Recognition of a DUF222 domain protein by a helical minibinder

The target was a DUF222 domain-containing protein from the Streptomycetaceae, possibly a single domain of it. Its site was a largely helical surface on which arginines lay among nonpolar and aromatic side chains. An 88-residue minibinder faced it with its first and fourth helices.

Target sequence: MNSADRLSRVDALLGIAVDGAAAAIPGGPGDVSAPHNRAAAFLLRRALEDRLDSILGARHPVLLRCAARTRIAWLAQHVGTASAGRYATTWHCLSLACHYHRSVLPPTRAELRGWRDDVAAVLRELPTP

Starting binder: MSDEKKKFYLDVFRDIVESLFDEVDFENLSDEDKEKIKEELFEAAKKGNIEELRKILRKIKVDPKQRESFKKQIEDHFLFLIKSMENQ

Structure prediction before any mutation:
């Protein structure tokens, strides 16, 4: 599955482009503690990671087994600090959203729509493999 | 119920499982064994069988600090999948 397919699935989960069953959950007007919002966060983060993995697979495959921070540092050297910074910030926000914390609410639909747009923008800035 | 809707939610579940397997530390589990376990999880998801899923999860040797969170997340997303496919 490619990153464009993941963005389409996120849109369906959030009810932006297609009326999906998850988006139509009754009684939950932004009761988005439901797992579908967390699922969208996973898909968004994976869309970013798959793009970077594709670039690295073509240009520096040894880095595919390195930690995210090492891969992001390489990205900064090759696409510039602004684009790598947007990647890193968006990836970090999504990583926090993917995991439960007792004292932190799950991501809202509005936050996910904003991050979905940020992911799409980052993907347009990064080179294609 | 449409096969396209079922495929959509199964694909979402697959991506989540792949992501969780990539970020968790396993105790002496080869890449081949990871792929086999993931395939078992996907087959349980196709059947909608929560008890089969739970049996598979009990067998996975995950780092103790991550074990309950890993299993809980897979189970929660599986239950979301089932509920989403039934709500039409």
């Amino acid at each position: 599955m490619n990153s464009a397919d993941r963005l389409s699935r996120v849109d369906a989960l959030l009810g932006i482009a297609v009326d999906g069953a998850a988006a139509a959950i009754p009684g939950g007007p932004g009761d988005v503690s439901a797992p579908h919002n967390r699922a969208a966060a996973f898909l968004l983060r994976r869309a970013l990671e798959d793009r970077l993995d594709s670039i690295l697979g073509a240009r520096h495959p040894v880095l595919l087994r390195c930690a995210a921070r090492t891969r992001i540092a390489w990205l900064a050297q090759h696409v510039g600090t602004a684009s790598a910074g947007r990647y890193a910030t968006t990836w970090h926000c999504l990583s926090l959203a993917c995991h439960y914390h007792r004292s932190v609410l799950p991501p809202t639909r509005a936050e996910l729509r904003g991050w979905r747009d940020d992911v799409a923008a980052v993907l347009r800035e990064l080179p294609t493999p | 119920m449409s096969d396209e809707k079922k495929k959509f939610y199964l694909d979402v579940f697959r991506d989540i499982v792949e992501s969780l397997f990539d970020e968790v530390d396993f105790e002496n589990l080869s890449d081949e064994d990871k792929e086999k376990i993931k395939e078992e999880l996907f087959e349980a998801a196709k059947k909608g069988n929560i008890e089969e899923l739970r049996k598979i999860l009990r067998k996975i040797k995950v780092d103790p600090k991550q074990r309950e969170s890993f299993k809980k997340q897979i189970e929660d997303h599986f239950l979301f999948l089932i509920k989403s496919m039934e709500n039409q």

None of these binders was made or assayed; every structure and binding effect was computed. Each candidate was compared with the parent, the best design up to that point. Substituted residues belong to the binder, and their contact partners to the target.

1. Lys5 to Phe, Glu18 to Gln and Ser84 to Trp altered residues with little or no target contact, Glu18 merely grazing Arg46. The candidate was predicted to have lower affinity than the parent. Trp84 reached the target's Ile16, but binder Val12 lost Leu13 and binder Asp15 stopped packing against Arg46, perhaps outweighing the gain.

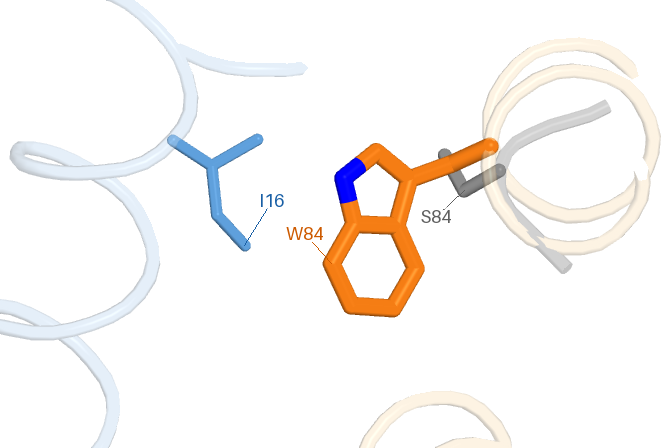
Ser84 to Trp beside target Ile16, with the old side chain gray, the new one orange and the target blue. Dashes in these pictures mark polar contacts in a single prediction; the discussion ignores those that don't recur across predictions.

2. Glu23 to Asp shortened an acid that paired with Arg45 and hydrogen-bonded to His99, while Gln73 to Lys changed a residue resting on Tyr100. Against the parent, modelled binding was stronger, and both were carried forward. Asp23 kept the salt bridge without the hydrogen bond, and Lys73 still lay on Tyr100. These contacts did not explain the gain.

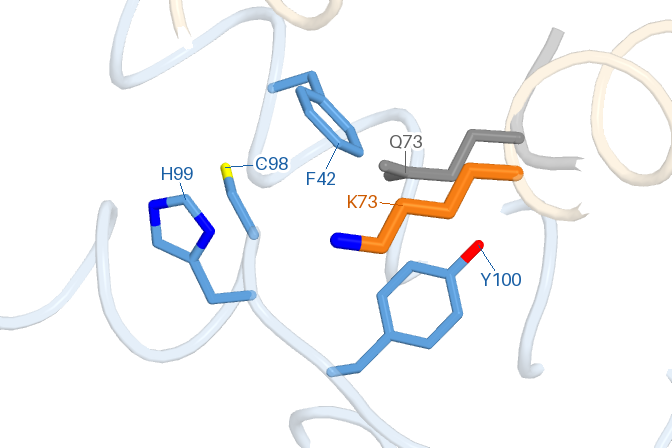
Gln73 to Lys with target Phe42, Cys98, His99 and Tyr100.

3. Phe8 to Met replaced a ring lying on Arg9, Ala12 and Leu13, and Lys73 to Arg changed the partner of Tyr100. Asp15 to Ser removed an acid bridging Arg6 and Arg46. Predicted binding deteriorated sharply. Arg73 retained Tyr100, but Met8 lost Ala12 and Ser15 kept only a hydrogen bond to Arg6. Lost charge pairing was a plausible cause.

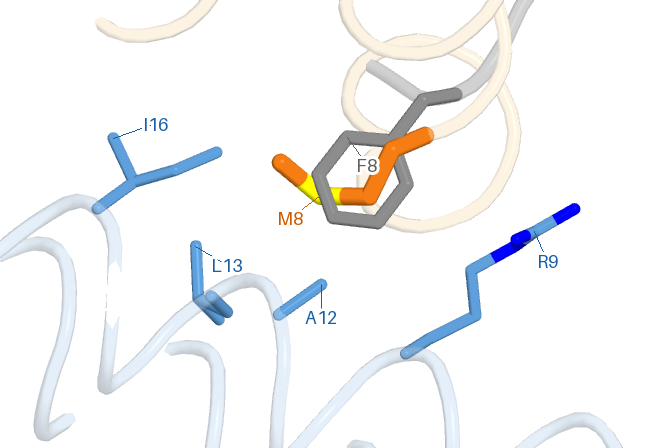
Phe8 to Met with target Arg9, Ala12, Leu13 and Ile16.

4. Lys7 to Ala removed a positive charge near Arg9, Val12 to Leu enlarged a residue touching Leu13 and Leu43, and Gln88 to Asn lay clear of the target. Computed affinity decreased relative to the parent. Leu12 additionally reached Ala39, but binder Asp15 no longer packed against Arg6, suggesting that the extra bulk disturbed its surroundings.

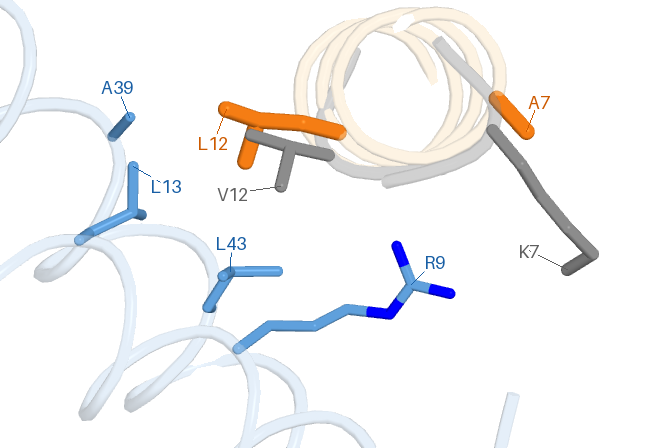
Val12 to Leu and Lys7 to Ala with target Arg9, Leu13, Ala39 and Leu43.

5. Ser19 to Val changed a residue against Phe42, Asp25 to Glu a loop residue without target contact, and Asp76 to Glu one that brushed Tyr100. The candidate was predicted to bind more tightly and became the parent. Val19 nestled among Phe42, Arg45, Arg46 and Cys98, and Glu76 hydrogen-bonded to Tyr100. Added nonpolar burial and hydrogen bonding may both have helped, although binder Asp22 lost its salt bridge to Arg46.

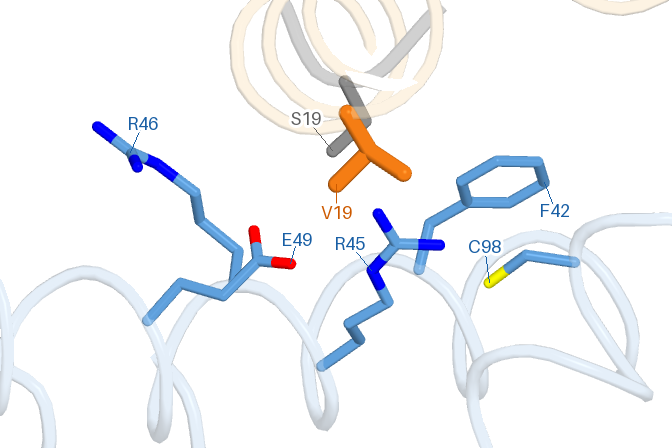
Ser19 to Val with target Phe42, Arg45, Arg46, Glu49 and Cys98.

6. Phe8 to Trp enlarged the ring on Arg9, Ala12 and Leu13. Glu76 to Arg replaced a hydrogen-bond partner of Tyr100, and Phe80 to Tyr modified the ring on Pro35 and His36. Affinity was predicted to be roughly preserved, and the parent was retained. Trp8 extended to Ile25 and Pro26 and Tyr80 hydrogen-bonded to His36, but Arg76 approached the similarly charged Arg102. Gains and losses may have cancelled.

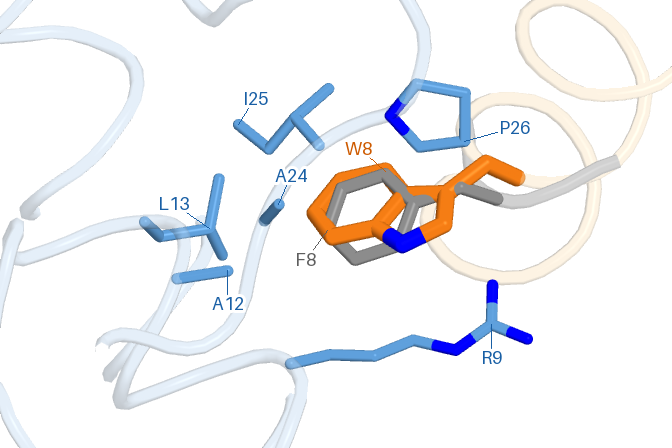
Phe8 to Trp with target Arg9, Ala12, Leu13, Ile25 and Pro26.

7. Asp11 to Lys reversed a charge paired with Arg9, and Ile16 to Val trimmed a residue on Ala39 and Phe42. Lys73 to Tyr replaced a hydrogen-bond donor to the backbone of Cys98 and Tyr100. Modelled binding was much weaker than the parent's. Lys11 confronted Arg9, Val16 lost Phe42, and Tyr73 traded the hydrogen bonds for broader packing. Any of these could have been costly.

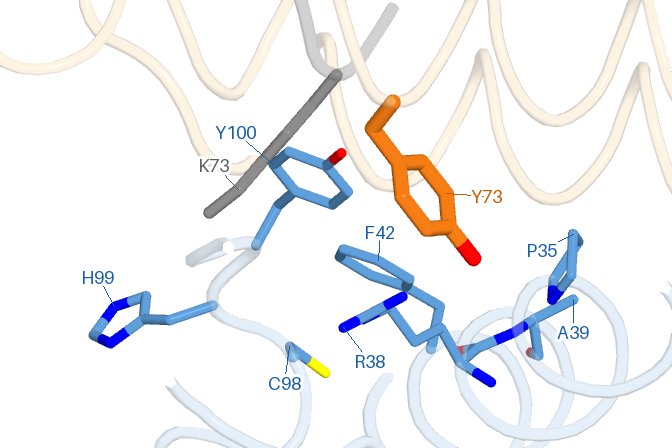
Lys73 to Tyr with target Arg38, Phe42, Cys98 and Tyr100.

8. Asp15 to Asn neutralized the partner of Arg6 and Arg46, Glu18 to Lys reversed a charge resting on Arg46, and Glu76 to Ile replaced the acid bonded to Tyr100. Predicted binding deteriorated greatly, and no reliable binding arrangement emerged. Withdrawing acids from so basic a surface probably undermined electrostatic complementarity.

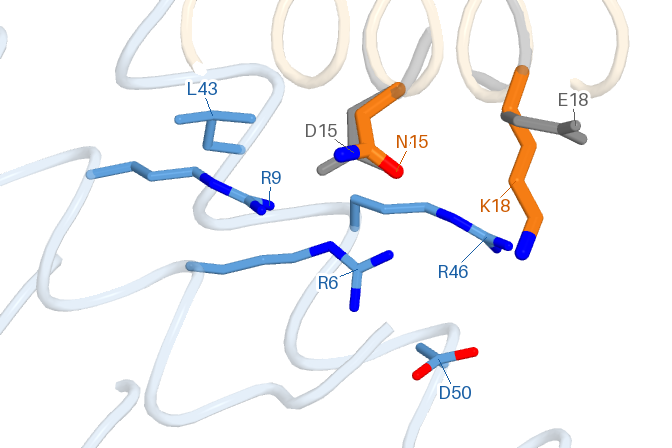
Asp15 to Asn and Glu18 to Lys, overlaid on the parent's pose, with target Arg6, Arg9, Leu43 and Arg46.

9. Phe8 to Trp and Phe80 to Tyr again changed the rings on Leu13 and His36, now with Val12 to Ala at a position lightly touching Leu13, Ala39 and Leu43. Computed affinity fell far below the parent's. Ala12 only skimmed Arg9 and Leu43, Trp8 missed the target's Ala12, and Tyr80 made no hydrogen bond. Both rings had been tolerated in candidate 6, which implicated the shrunken position 12, although position 76 also differed.

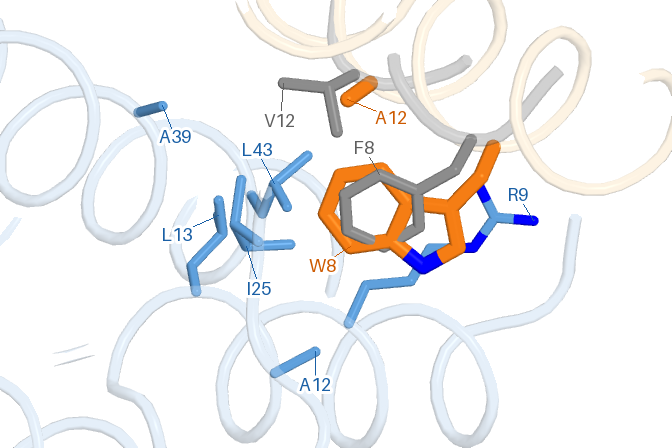
Phe8 to Trp and Val12 to Ala with target Arg9, Leu13, Ile25 and Leu43.

10. Asp15 to Gln neutralized the acid between Arg6 and Arg46, Val19 to Glu put a charge against Phe42 and Cys98, and Phe80 to Tyr altered the ring on Pro35 and His36. The prediction was for much looser binding, with no dependable pose. The acid gained at 19 may have been too buried to make up for the one lost at 15.

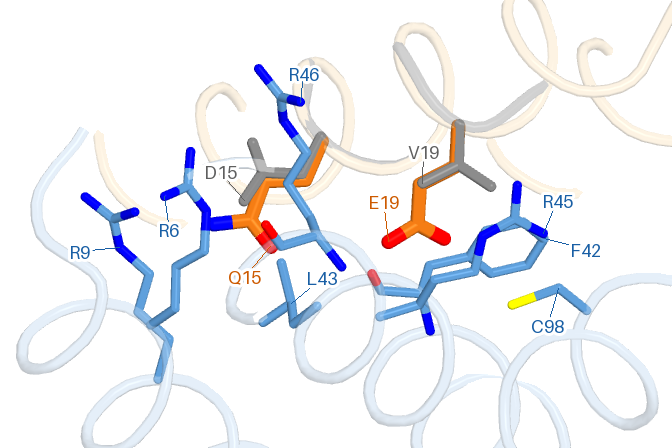
Val19 to Glu and Asp15 to Gln, overlaid on the parent's pose, with target Arg6, Phe42, Arg45, Arg46 and Cys98.

11. Phe8 to Tyr added a hydroxyl to the ring on Arg9, Ala12 and Leu13, and Glu18 to Ile replaced the acid on Arg46. The pair was predicted to reduce affinity greatly. The binder shifted, and neither new residue held a steady contact. Size alone was an unlikely cause, since Trp had fitted at 8; the hydroxyl or the lost charge may have mattered.

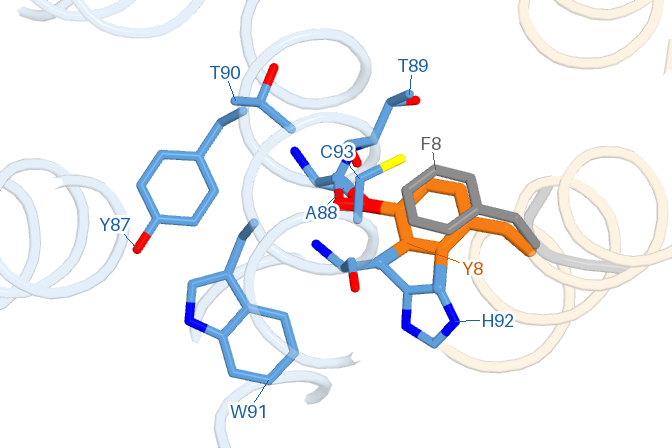
Phe8 to Tyr, with the parent laid onto the new pose, and target residues Tyr87 through Cys93.

12. Ile16 to Arg placed a charge against Ala39 and Phe42, Asp23 to Leu replaced the partner of Arg45 and His99, and Lys73 to Val replaced the donor to the Cys98 and Tyr100 backbone. Modelled binding was far weaker, and the complex could not be placed with confidence. Charge in a nonpolar patch and lost polar pairings were both plausible causes.

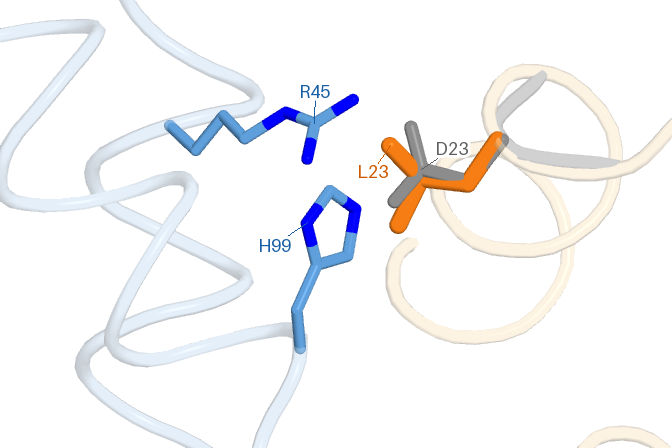
Asp23 to Leu, overlaid on the parent's pose, with target Arg45 and His99.

13. Val12 to Ile and Val19 to Leu enlarged residues beside Leu43 and Phe42, respectively, while Asp23 to Asn neutralized the partner of Arg45. Predicted binding deteriorated severely, leaving no trustworthy pose. Although each substitution looked conservative, crowding, a missing salt bridge or both could have been responsible.

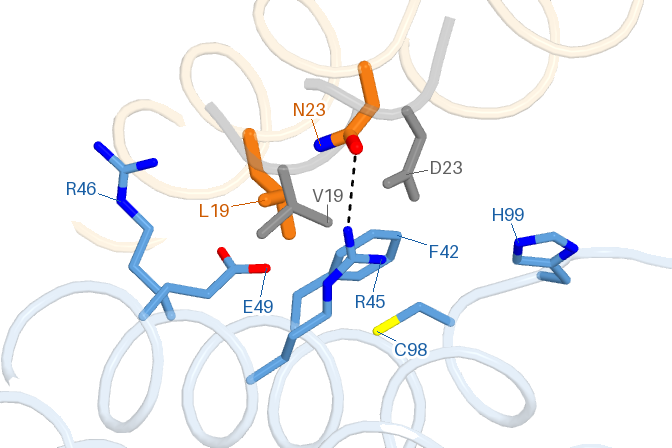
Val19 to Leu and Asp23 to Asn with target Phe42, Arg45, Arg46, Cys98 and His99.

14. Ala45 to Phe lay away from the target, and Lys72 to Asn removed a positive charge near Arg102. His77 to Phe changed a ring that touched Arg38 and Phe42 and hydrogen-bonded to Tyr100. Computed affinity increased, and this candidate became the parent. Phe77 packed among Arg38, Ala39, Phe42 and Tyr100, while Phe45 and Asn72 made no lasting contact. Better nonpolar packing and reduced repulsion may both have contributed.

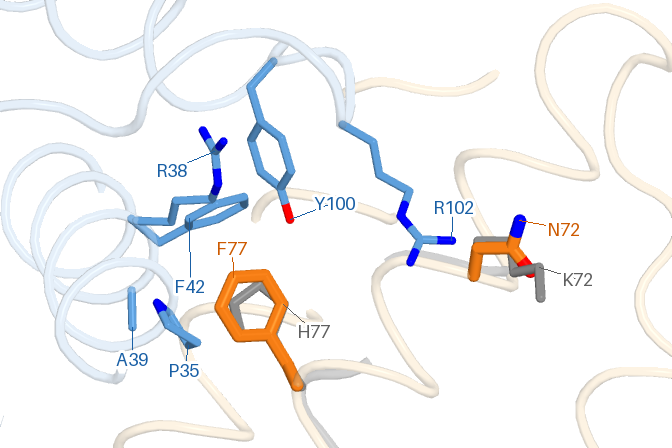
His77 to Phe and Lys72 to Asn with target Arg38, Ala39, Phe42, Tyr100 and Arg102.

15. Asp11 to Asn neutralized a partner of Arg9, Val12 to Thr changed a residue on Leu43, and Phe80 to Ala removed the ring on Pro35 and His36. Predicted binding was about indistinguishable from that of the parent, which was kept. Asn11 and Thr12 hydrogen-bonded to Arg9, Thr12 retained Leu43, and Ala80 still touched Pro35. Binder Ser84 gained a hydrogen bond to His36, so new polar contacts perhaps offset the losses.

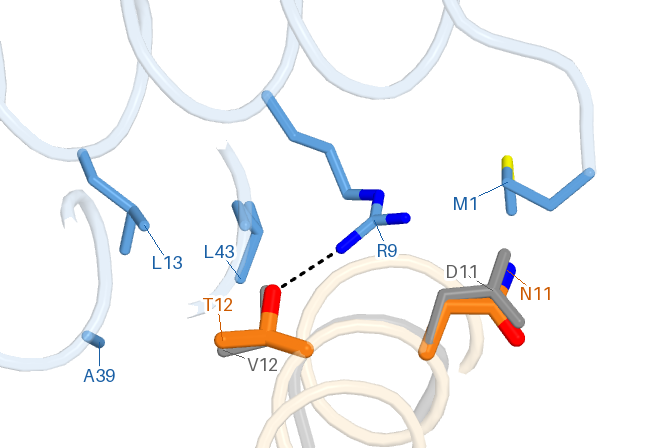
Val12 to Thr and Asp11 to Asn with target Met1, Arg9, Leu13 and Leu43.

16. Val12 to Tyr and Val19 to Gln replaced compact residues, the first on Leu43 and the second among Phe42, Arg45, Arg46 and Cys98. Together they were predicted to reduce affinity greatly, and no convincing complex formed. The longer side chains probably exceeded the room between the helices.

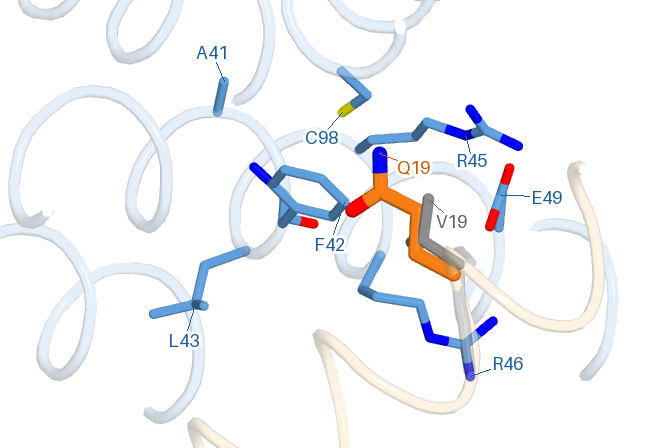
Val19 to Gln, overlaid on the parent's pose, with target Phe42, Arg45, Arg46 and Cys98.

17. Phe77 to Val removed the ring among Arg38, Ala39, Phe42 and Tyr100, and Phe80 to Ala removed the one on Pro35 and His36. Modelled binding was much weaker than the parent's, with no secure pose. Ala80 had been tolerated in candidate 15, pointing to position 77 or to the loss of both rings at once.

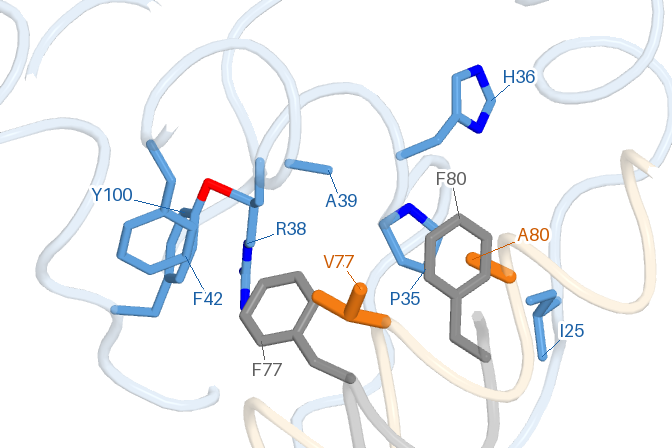
Phe77 to Val and Phe80 to Ala with target Pro35, His36, Arg38, Phe42 and Tyr100.

The best design was candidate 14, which also carried the substitutions of candidates 2 and 5. It was predicted to bind far better than the starting binder, through a confidently modelled interface.

Final binder: MSDEKKKFYLDVFRDIVEVLFDDVEFENLSDEDKEKIKEELFEAFKKGNIEELRKILRKIKVDPKQRESFKNKIEEFFLFLIKSMENQ

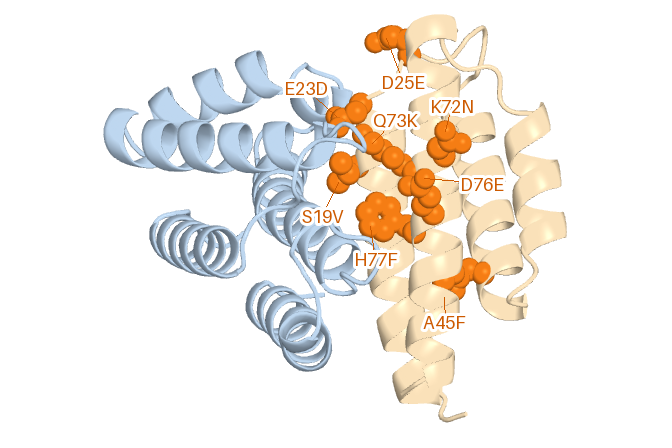
The final complex, with the target pale blue, the binder pale orange and side chains that differ from the start as orange spheres.

Because substitutions came in groups, preferences at single positions remained inferences. The predictions favored a nonpolar core on the binder: Phe8 against the target's Leu13, with Trp sometimes tolerated; a valine-sized residue at 12 against Leu43; and Ile16, Val19, Leu20 and Phe77 around the target's Phe42. Around that core they favored acids facing the target's arginines, notably Asp15 near Arg6, Arg9 and Arg46, and Asp23 at Arg45, with Lys73 reaching the backbone of Cys98 and Tyr100. Binder positions 11, 76 and 80 appeared more forgiving, given compensating contacts. The predictions disfavored removing the acid at 15, 18 or 23, placing lysine opposite the arginines, enlarging Val12 or Val19, putting charge at 16 or 19, and stripping the rings from 77 and 80 together.